Nanobody variants against a Methanobrevibacter winged helix-turn-helix protein

A loop glutamate, met by an arginine, a tyrosine and a threonine of the starting binder, was the most distinctive residue of this site. It belonged to the target, an ArnR1-like winged helix-turn-helix domain-containing protein from Methanobrevibacter, and the binder was a 122-residue nanobody. Every structure and binding outcome here was computed rather than measured.

Target sequence: MTEEKIWSLIGFLEVSPARKKTFKAIGDAEYILPSNICRKTDLTSSQVSNALKDLKNKKLVVCLNEEVSKGRLYKCTDLGLEVLTKLK

Starting nanobody: QLQLVESGGGLVQPGGSLRLSCAASGFTSGITRDAWVRQPHGKGLEYIATIIESIGYIWYSDSVKGRFTISRDNAKNTLYLQMNSLKPEDTAMYYCAKTEINLYSGERYTYKGQGTQVTVSS

The two are predicted to dock like this:
């Protein structure tokens, strides 16, 4: 994607510590559970849930199994990984 | 284009077994999630079993866990559902569904077949 889009997404991450921490905890993992993100970041489940919703809306992550209400698996998209390499 | 065709439905007595098949023709890209979804007459859709082969993930709803088994034959591009210990409440139209999850865009698209009827009755 364009550098302007990547720069905008970096800003989107930087303005929210919870969003940024959640995104970094997902990283390049094959998949990760919200409970594992909570453990890695010391964020509350509601903070992680809200961050995951925001990240999905920006296409930085996907949920692999949206049909379940519990045990959802998250993974960075290729765009998410590209943004991750440029994030401090 | 992807097309999905279910087969193996029918009438069976309580306690019986059926094996459903879903033949896929065509190709998908990205991560693919395969699922069996059922719809009892006049009711909503219920996801009952899911497999994401690429990461070794399998899920069952509580309503079928321990009685149904989802599996794939990758050489035949065919999804299976082995249904054991069938109950009258398992009576439904059964659909296979395949969701393509595009890792570049984060977008998803779900293909669903026409369904096969399973009726569990004395």
């Amino acid at each position: 994607m364009t550098e302007e889009k990547i720069w905008s997404l970096i800003g989107f991450l930087e303005v929210s510590p919870a969003r940024k921490k959640t995104f970094k905890a997902i990283g390049d993992a094959e998949y990760i559970l919200p409970s594992n993100i909570c453990r890695k970041t010391d964020l509350t489940s509601s903070q992680v849930s809200n961050a995951l919703k925001d990240l999905k809306n920006k296409k930085l992550v996907v949920c692999l199994n949206e049909e379940v209400s519990k045990g959802r698996l998250y993974k960075c998209t290729d765009l998410g990984l590209e943004v991750l390499t440029k994030l401090k | 284009q992807l097309q999905l065709v279910e087969s193996g439905g029918g009438l069976v007595q309580p306690g019986g077994s059926l094996r459903l098949s879903c033949a896929a023709s065509g190709f998908t890209s990205g991560i693919t999630r395969d699922a069996w979804v059922r719809q009892p007459h006049g009711k909503g859709l219920e996801y009952i079993a899911t497999i994401i082969e690429s990461i070794g993930y399998i899920w069952y709803s509580d309503s079928v866990k321990g009685r149904f088994t989802i599996s794939r034959d990758n050489a035949k591009n065919t999804l299976y559902l082995q249904m054991n210990s069938l109950k009258p409440e398992d009576t439904a139209m059964y659909y296979c569904a395949k969701t393509e999850i595009n890792l570049y865009s984060g977008e998803r698209y779900t293909y669903k077949g026409q369904g096969t009827q399973v009726t569990v009755s004395s």

Numbering runs sequentially along each chain and follows no antibody scheme. In the starting model, binder R33, Y47 and T50 surrounded that glutamate, E67, while binder I31, I52 and I101 gathered around target L64. The nanobody's second binding loop, CDR2, reached target E30, Y31, N65 and L73, and its CDR3 met V62, C63, E66, K75 and D78. Each mutant was made from the current lead, initially this design, and compared with it.

The predicted binding call for R108Y, in CDR3, was a gain. The arginine had formed a salt bridge with target E66 and a hydrogen bond to the backbone of C63. Tyrosine kept the backbone bond, hydrogen-bonded to E66 and lay against V62, C63 and E66, while binder R33 gained packing on target L64. The broader packing may have outweighed the lost charge pair. R108Y was carried forward.

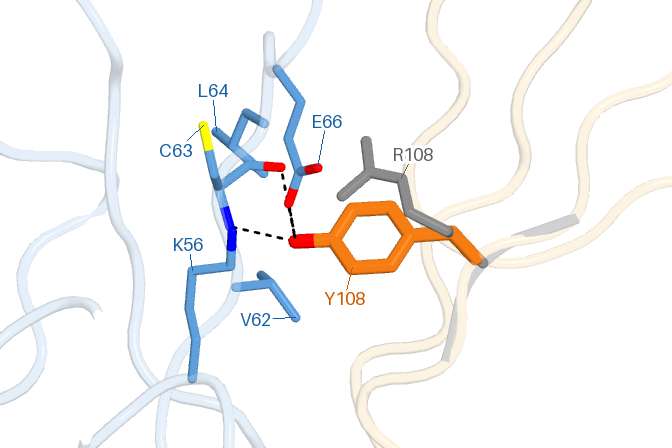
R108Y near target V62, C63 and E66, with the old side chain gray, the new one orange and target residues blue. Each close-up shows one of several predicted models, with close polar atoms joined by dashes; a bond that most other predictions lack is treated as absent in the text.

Following G106A, the target was predicted to be bound better than by the current lead. This CDR3 glycine had only grazed target K59, V62 and T77, whereas alanine rested against K59. Its methyl group probably added a little buried surface and may also have steadied the loop. The replacement was kept.

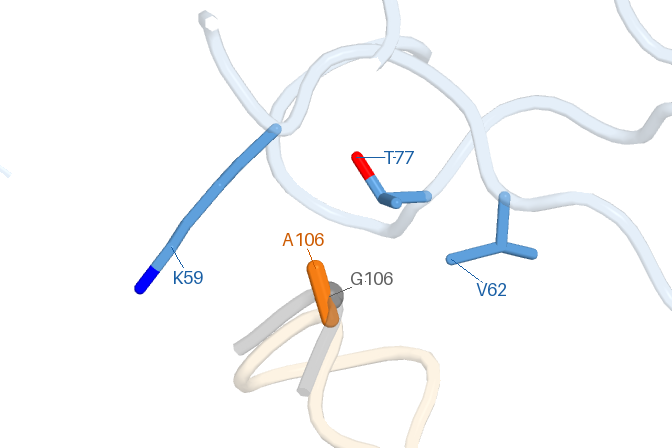
G106A beside target K59, V62 and T77.

Introduced into CDR2, I55F was a setback for modelled binding. Phenylalanine retained the isoleucine's contacts with target E30 and Y31 and also reached L64, but binder Y57 stopped packing against target N65. The larger ring may have disturbed its neighbour.

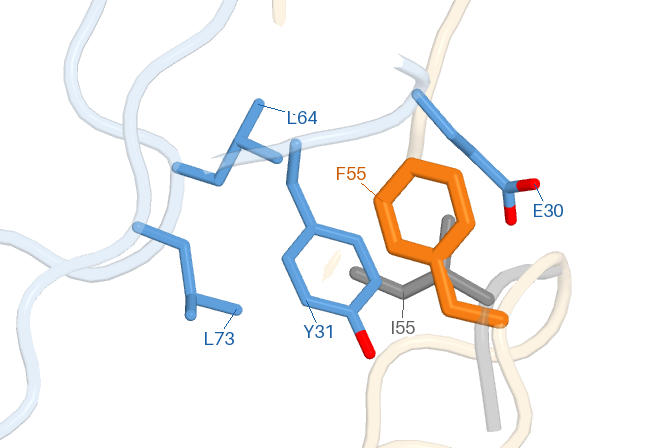
I55F among target E30, Y31, L64 and L73.

The computed call for R33T/Y57L/S105L was a loss. In CDR1, threonine kept the arginine's bond to the backbone of target L64 but gave up its packing and the E67 salt bridge. Leucine at 57 held target L73 and lost N65, while position 105 stayed at the fringe of K59. Binder T50 and Y108 also lost their hydrogen bonds to target E67 and E66, and binder I52 came off L64. No single replacement could be blamed.

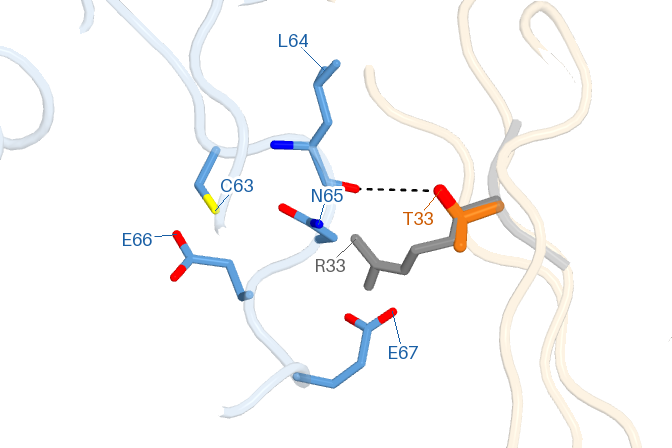
R33T alongside target residues C63 to E67.

With Y57A, the target was expected to be bound worse than by the current lead. The tyrosine had hydrogen-bonded to target N65 and leaned on both N65 and L73, but alanine scarcely reached L73. The bond from binder T50 to target E67 also disappeared, suggesting that the tyrosine supported more than its own contacts.

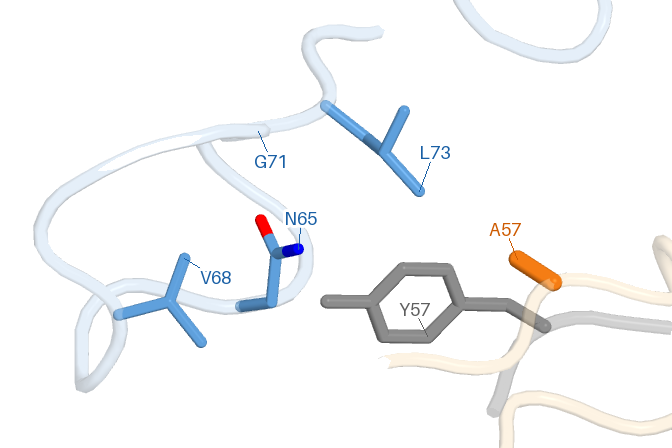
Y57A with target N65, V68, G71 and L73.

In this binder, I52V/Y57W/S105G was a large setback for predicted binding. Valine, one carbon smaller than isoleucine, almost lost touch with target L64. Tryptophan covered target N65, V68 and L73 without the tyrosine's hydrogen bond, and position 105 still only skimmed K59. Thinner packing, the missing bond or a looser CDR3 could each have contributed.

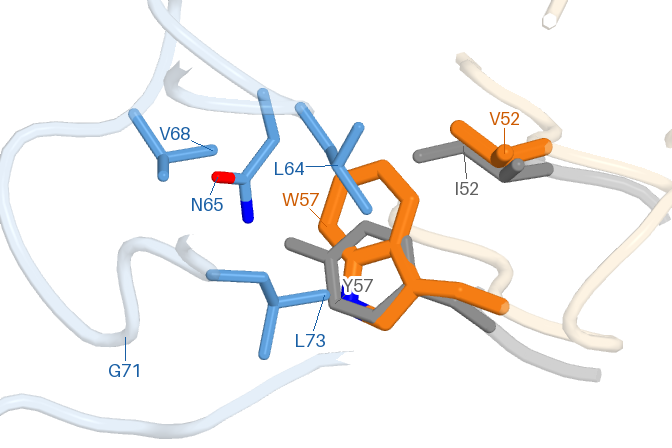
Y57W and I52V near target L64, N65, V68 and L73.

For I31Y, in CDR1, the predicted call was a loss. Both side chains sat against target L64 and K75, so the contacts did not explain the difference.

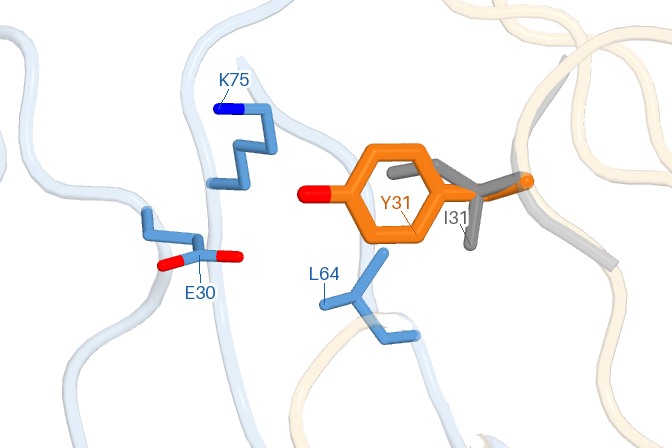
I31Y beside target E30, L64 and K75.

Following L103K/Y104H/Y108L, all in CDR3, modelled binding was far worse than that of the current lead. Before the change, L103 had engaged target K75 and D78, Y104 had brushed D78, and Y108 had held V62, C63 and E66. The mutant could not be placed reliably, so its contacts were unknown. On chemistry alone, lysine might repel target K75, and a leucine side chain cannot hydrogen-bond.

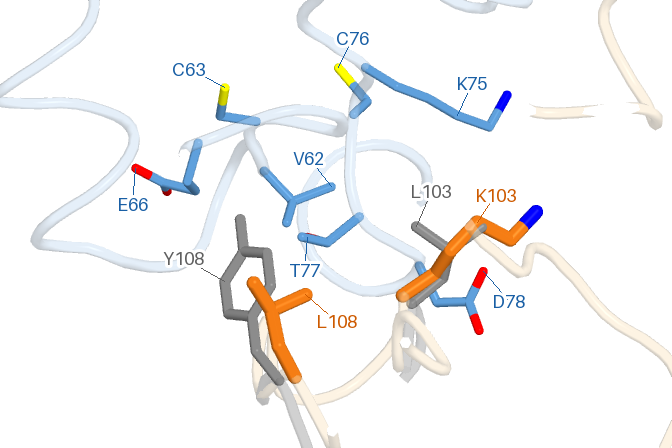
L103K and Y108L with target V62, C63, E66, K75 and D78.

Introduced together, R33Y/L103I/Y104K were a large setback for computed binding. They removed the arginine paired with target E67, reshaped the side chain lying on K75 and put a charge near D78. Again no dependable binding geometry emerged, leaving the cause unresolved.

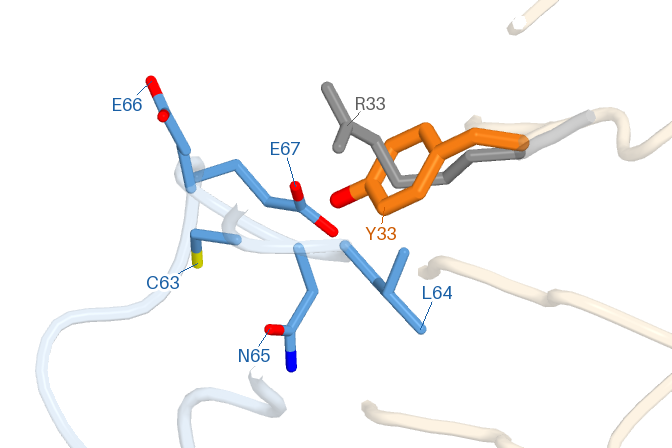
R33Y, with the mutant laid onto the earlier design's pose, beside target C63 to E67.

The modelled binding call for S105V was a loss. Serine and valine alike made only glancing contact with target K59, and the interface offered no clear reason for the result.

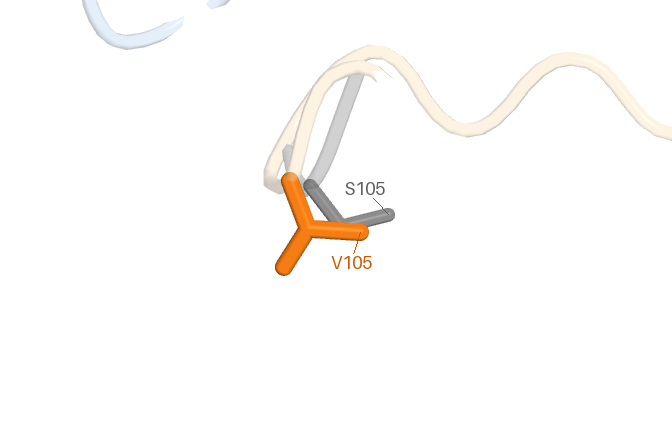
S105V, with no target residue close enough to be drawn.

After L103R, the target was predicted to be bound far worse than by the current lead. The backbone-to-backbone hydrogen bond with target D78 survived, and binder Y104 picked up target L79, but the packing against K75 was gone. Leucine probably suited the hydrocarbon stem of that lysine, whereas arginine brought a like charge toward it.

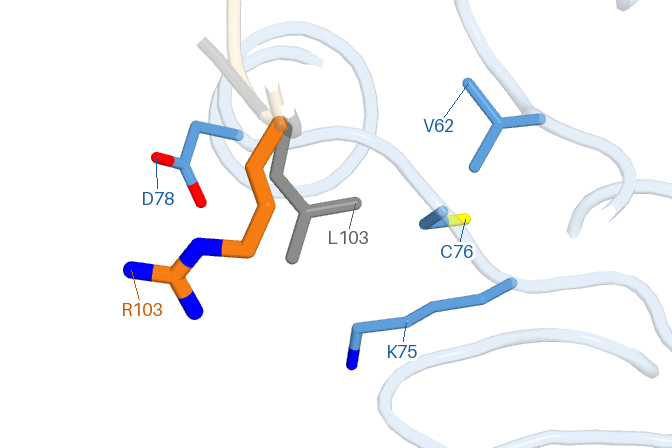
L103R near target V62, K75, C76 and D78.

Placed in this binder, I55L/Y57F/S105A was a setback for predicted binding. Leucine preserved the contacts with target E30 and Y31, and alanine remained marginal to K59. Phenylalanine, lacking the tyrosine's hydroxyl, kept L73 but let go of N65. Binder L103 gained target T77, while binder I101 lost V62 and Y108 lost its bond to E66. The result fitted a role for the hydroxyl at 57 without isolating it.

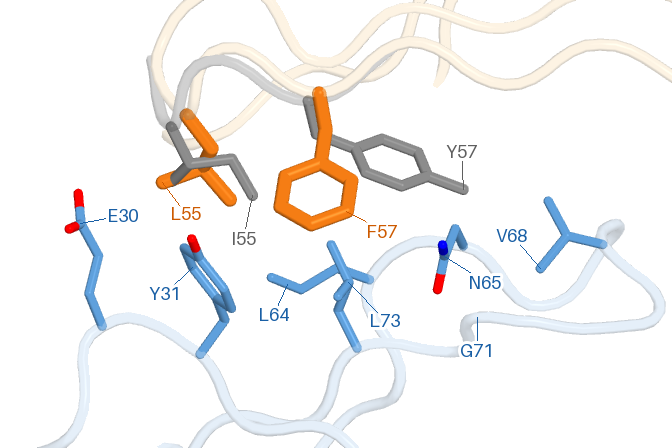
I55L and Y57F among target E30, Y31, N65 and L73.

The computed call for R33Y alone was a large loss. Tyrosine still lay against target L64 and N65 but made neither the E67 salt bridge nor the bond to the L64 backbone. Binder T50 also parted from E67, and binder Y57 traded its hydrogen bond with target N65 for one to the backbone of G71. The arginine appeared to organize the polar contacts along this loop.

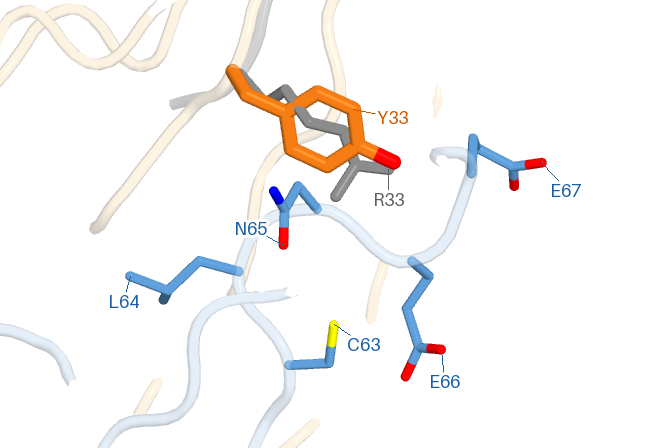
R33Y alongside target residues C63 to E67.

Following I55S, the target was expected to be bound far worse than by the current lead. Serine kept contact with target Y31 but lost E30, and the nanobody shifted on the target. Binder Y57 came away from N65, and T50 lost its bond to E67. A medium-sized hydrophobic side chain here may have helped seat CDR2.

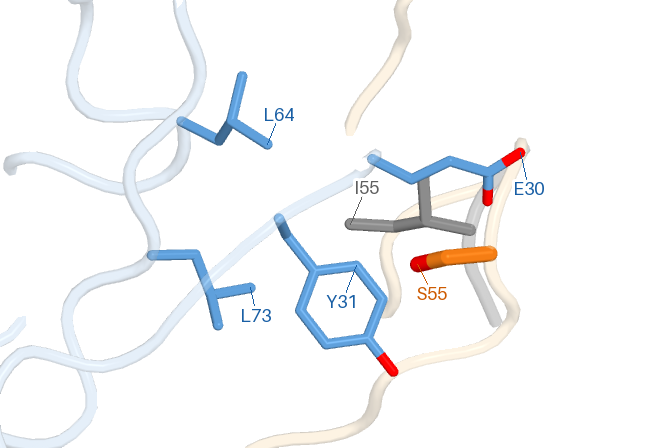
I55S with target E30, Y31, L64 and L73.

Introduced into this binder, I52F/W59Y/A106W was a large setback for modelled binding. The original residues had rested on target L64, V68 and K59, respectively. The mutant's placement was too uncertain to give new contacts, so crowding by the larger rings at 52 and 106 remained only a possibility.

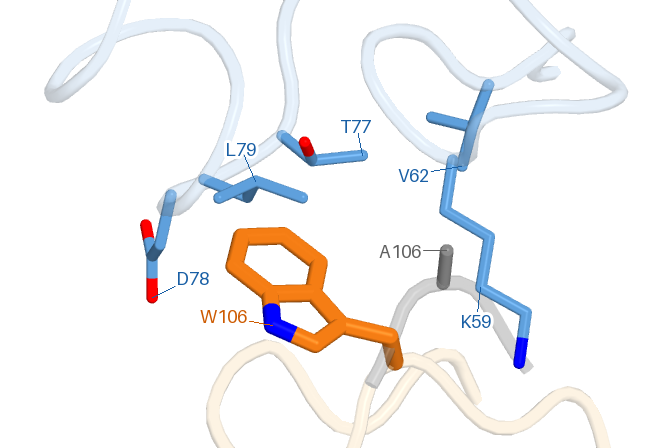
A106W, with the mutant laid onto the earlier design's pose, near target K59, V62, T77, D78 and L79.

The predicted binding call for E100V/Y104R/Y108Q was a gain. Position 100 made no lasting target contact before or after, and arginine at 104, like tyrosine, only brushed target D78. Glutamine retained the bond to the C63 backbone while shedding the other contacts of Y108, so the contacts did not account for the gain. A more positive CDR3 might have suited acidic target residues such as D78, but no replacement was tested separately. All three were carried forward.

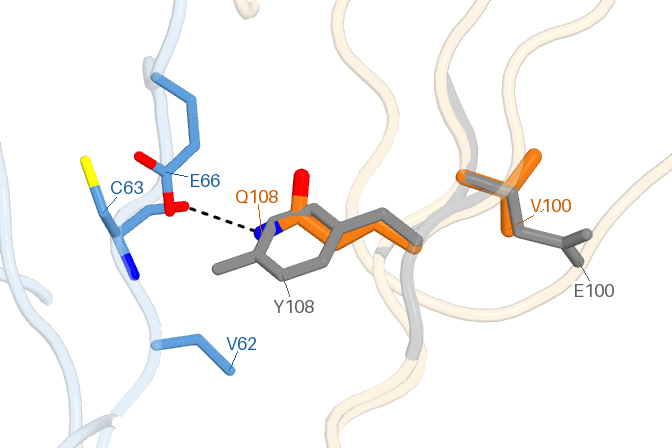
Y108Q and E100V with target V62, C63 and E66.

With Q108V, the target was predicted to be bound worse than by the current lead. Short, nonpolar valine lost the glutamine's hydrogen bond to the backbone of target C63 and found no stable contact in its place, suggesting that the bond mattered. Glutamine stayed.

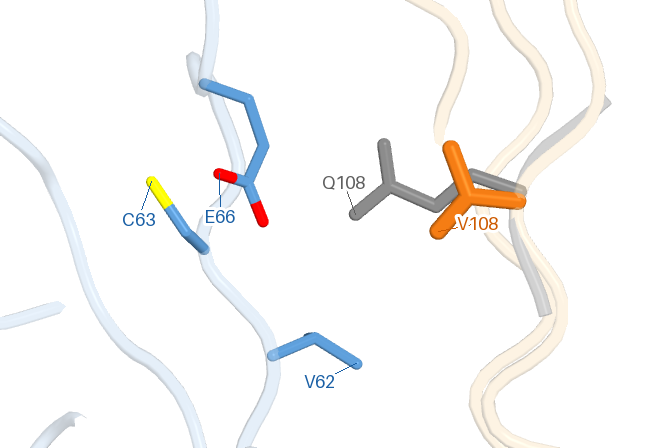
Q108V beside target V62, C63 and E66.

The best design overall carried E100V/Y104R/G106A/R108Q relative to the start. It ranked far above the start in predicted binding, and its interface was modelled with moderate confidence.

Final nanobody: QLQLVESGGGLVQPGGSLRLSCAASGFTSGITRDAWVRQPHGKGLEYIATIIESIGYIWYSDSVKGRFTISRDNAKNTLYLQMNSLKPEDTAMYYCAKTVINLRSAEQYTYKGQGTQVTVSS

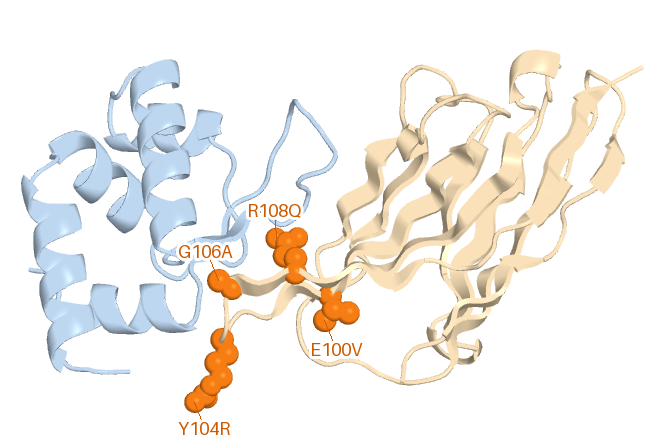
The whole final complex, with the target pale blue, the binder pale orange and side chains that differ from the start as orange spheres.

The predictions favored a binder that met the target stretch from C63 to E67 with well-placed polar groups. That meant arginine at 33 for E67 and the L64 backbone, tyrosine at 57 for N65, and a hydrogen-bonding side chain at 108 for the C63 backbone, either tyrosine or, alongside V100 and R104, glutamine. Around these they favored modest aliphatic side chains: isoleucine at 31 and 55, leucine at 103 against target K75, and alanine at 106 against target K59. Binder Y47, T50, I52, W59 and I101 completed the interface, though none was varied alone. The predictions argued against replacing R33 or Y57, and against aromatic rings at 31 or 55, serine at 55, a positive charge at 103, and valine at 105 or 108.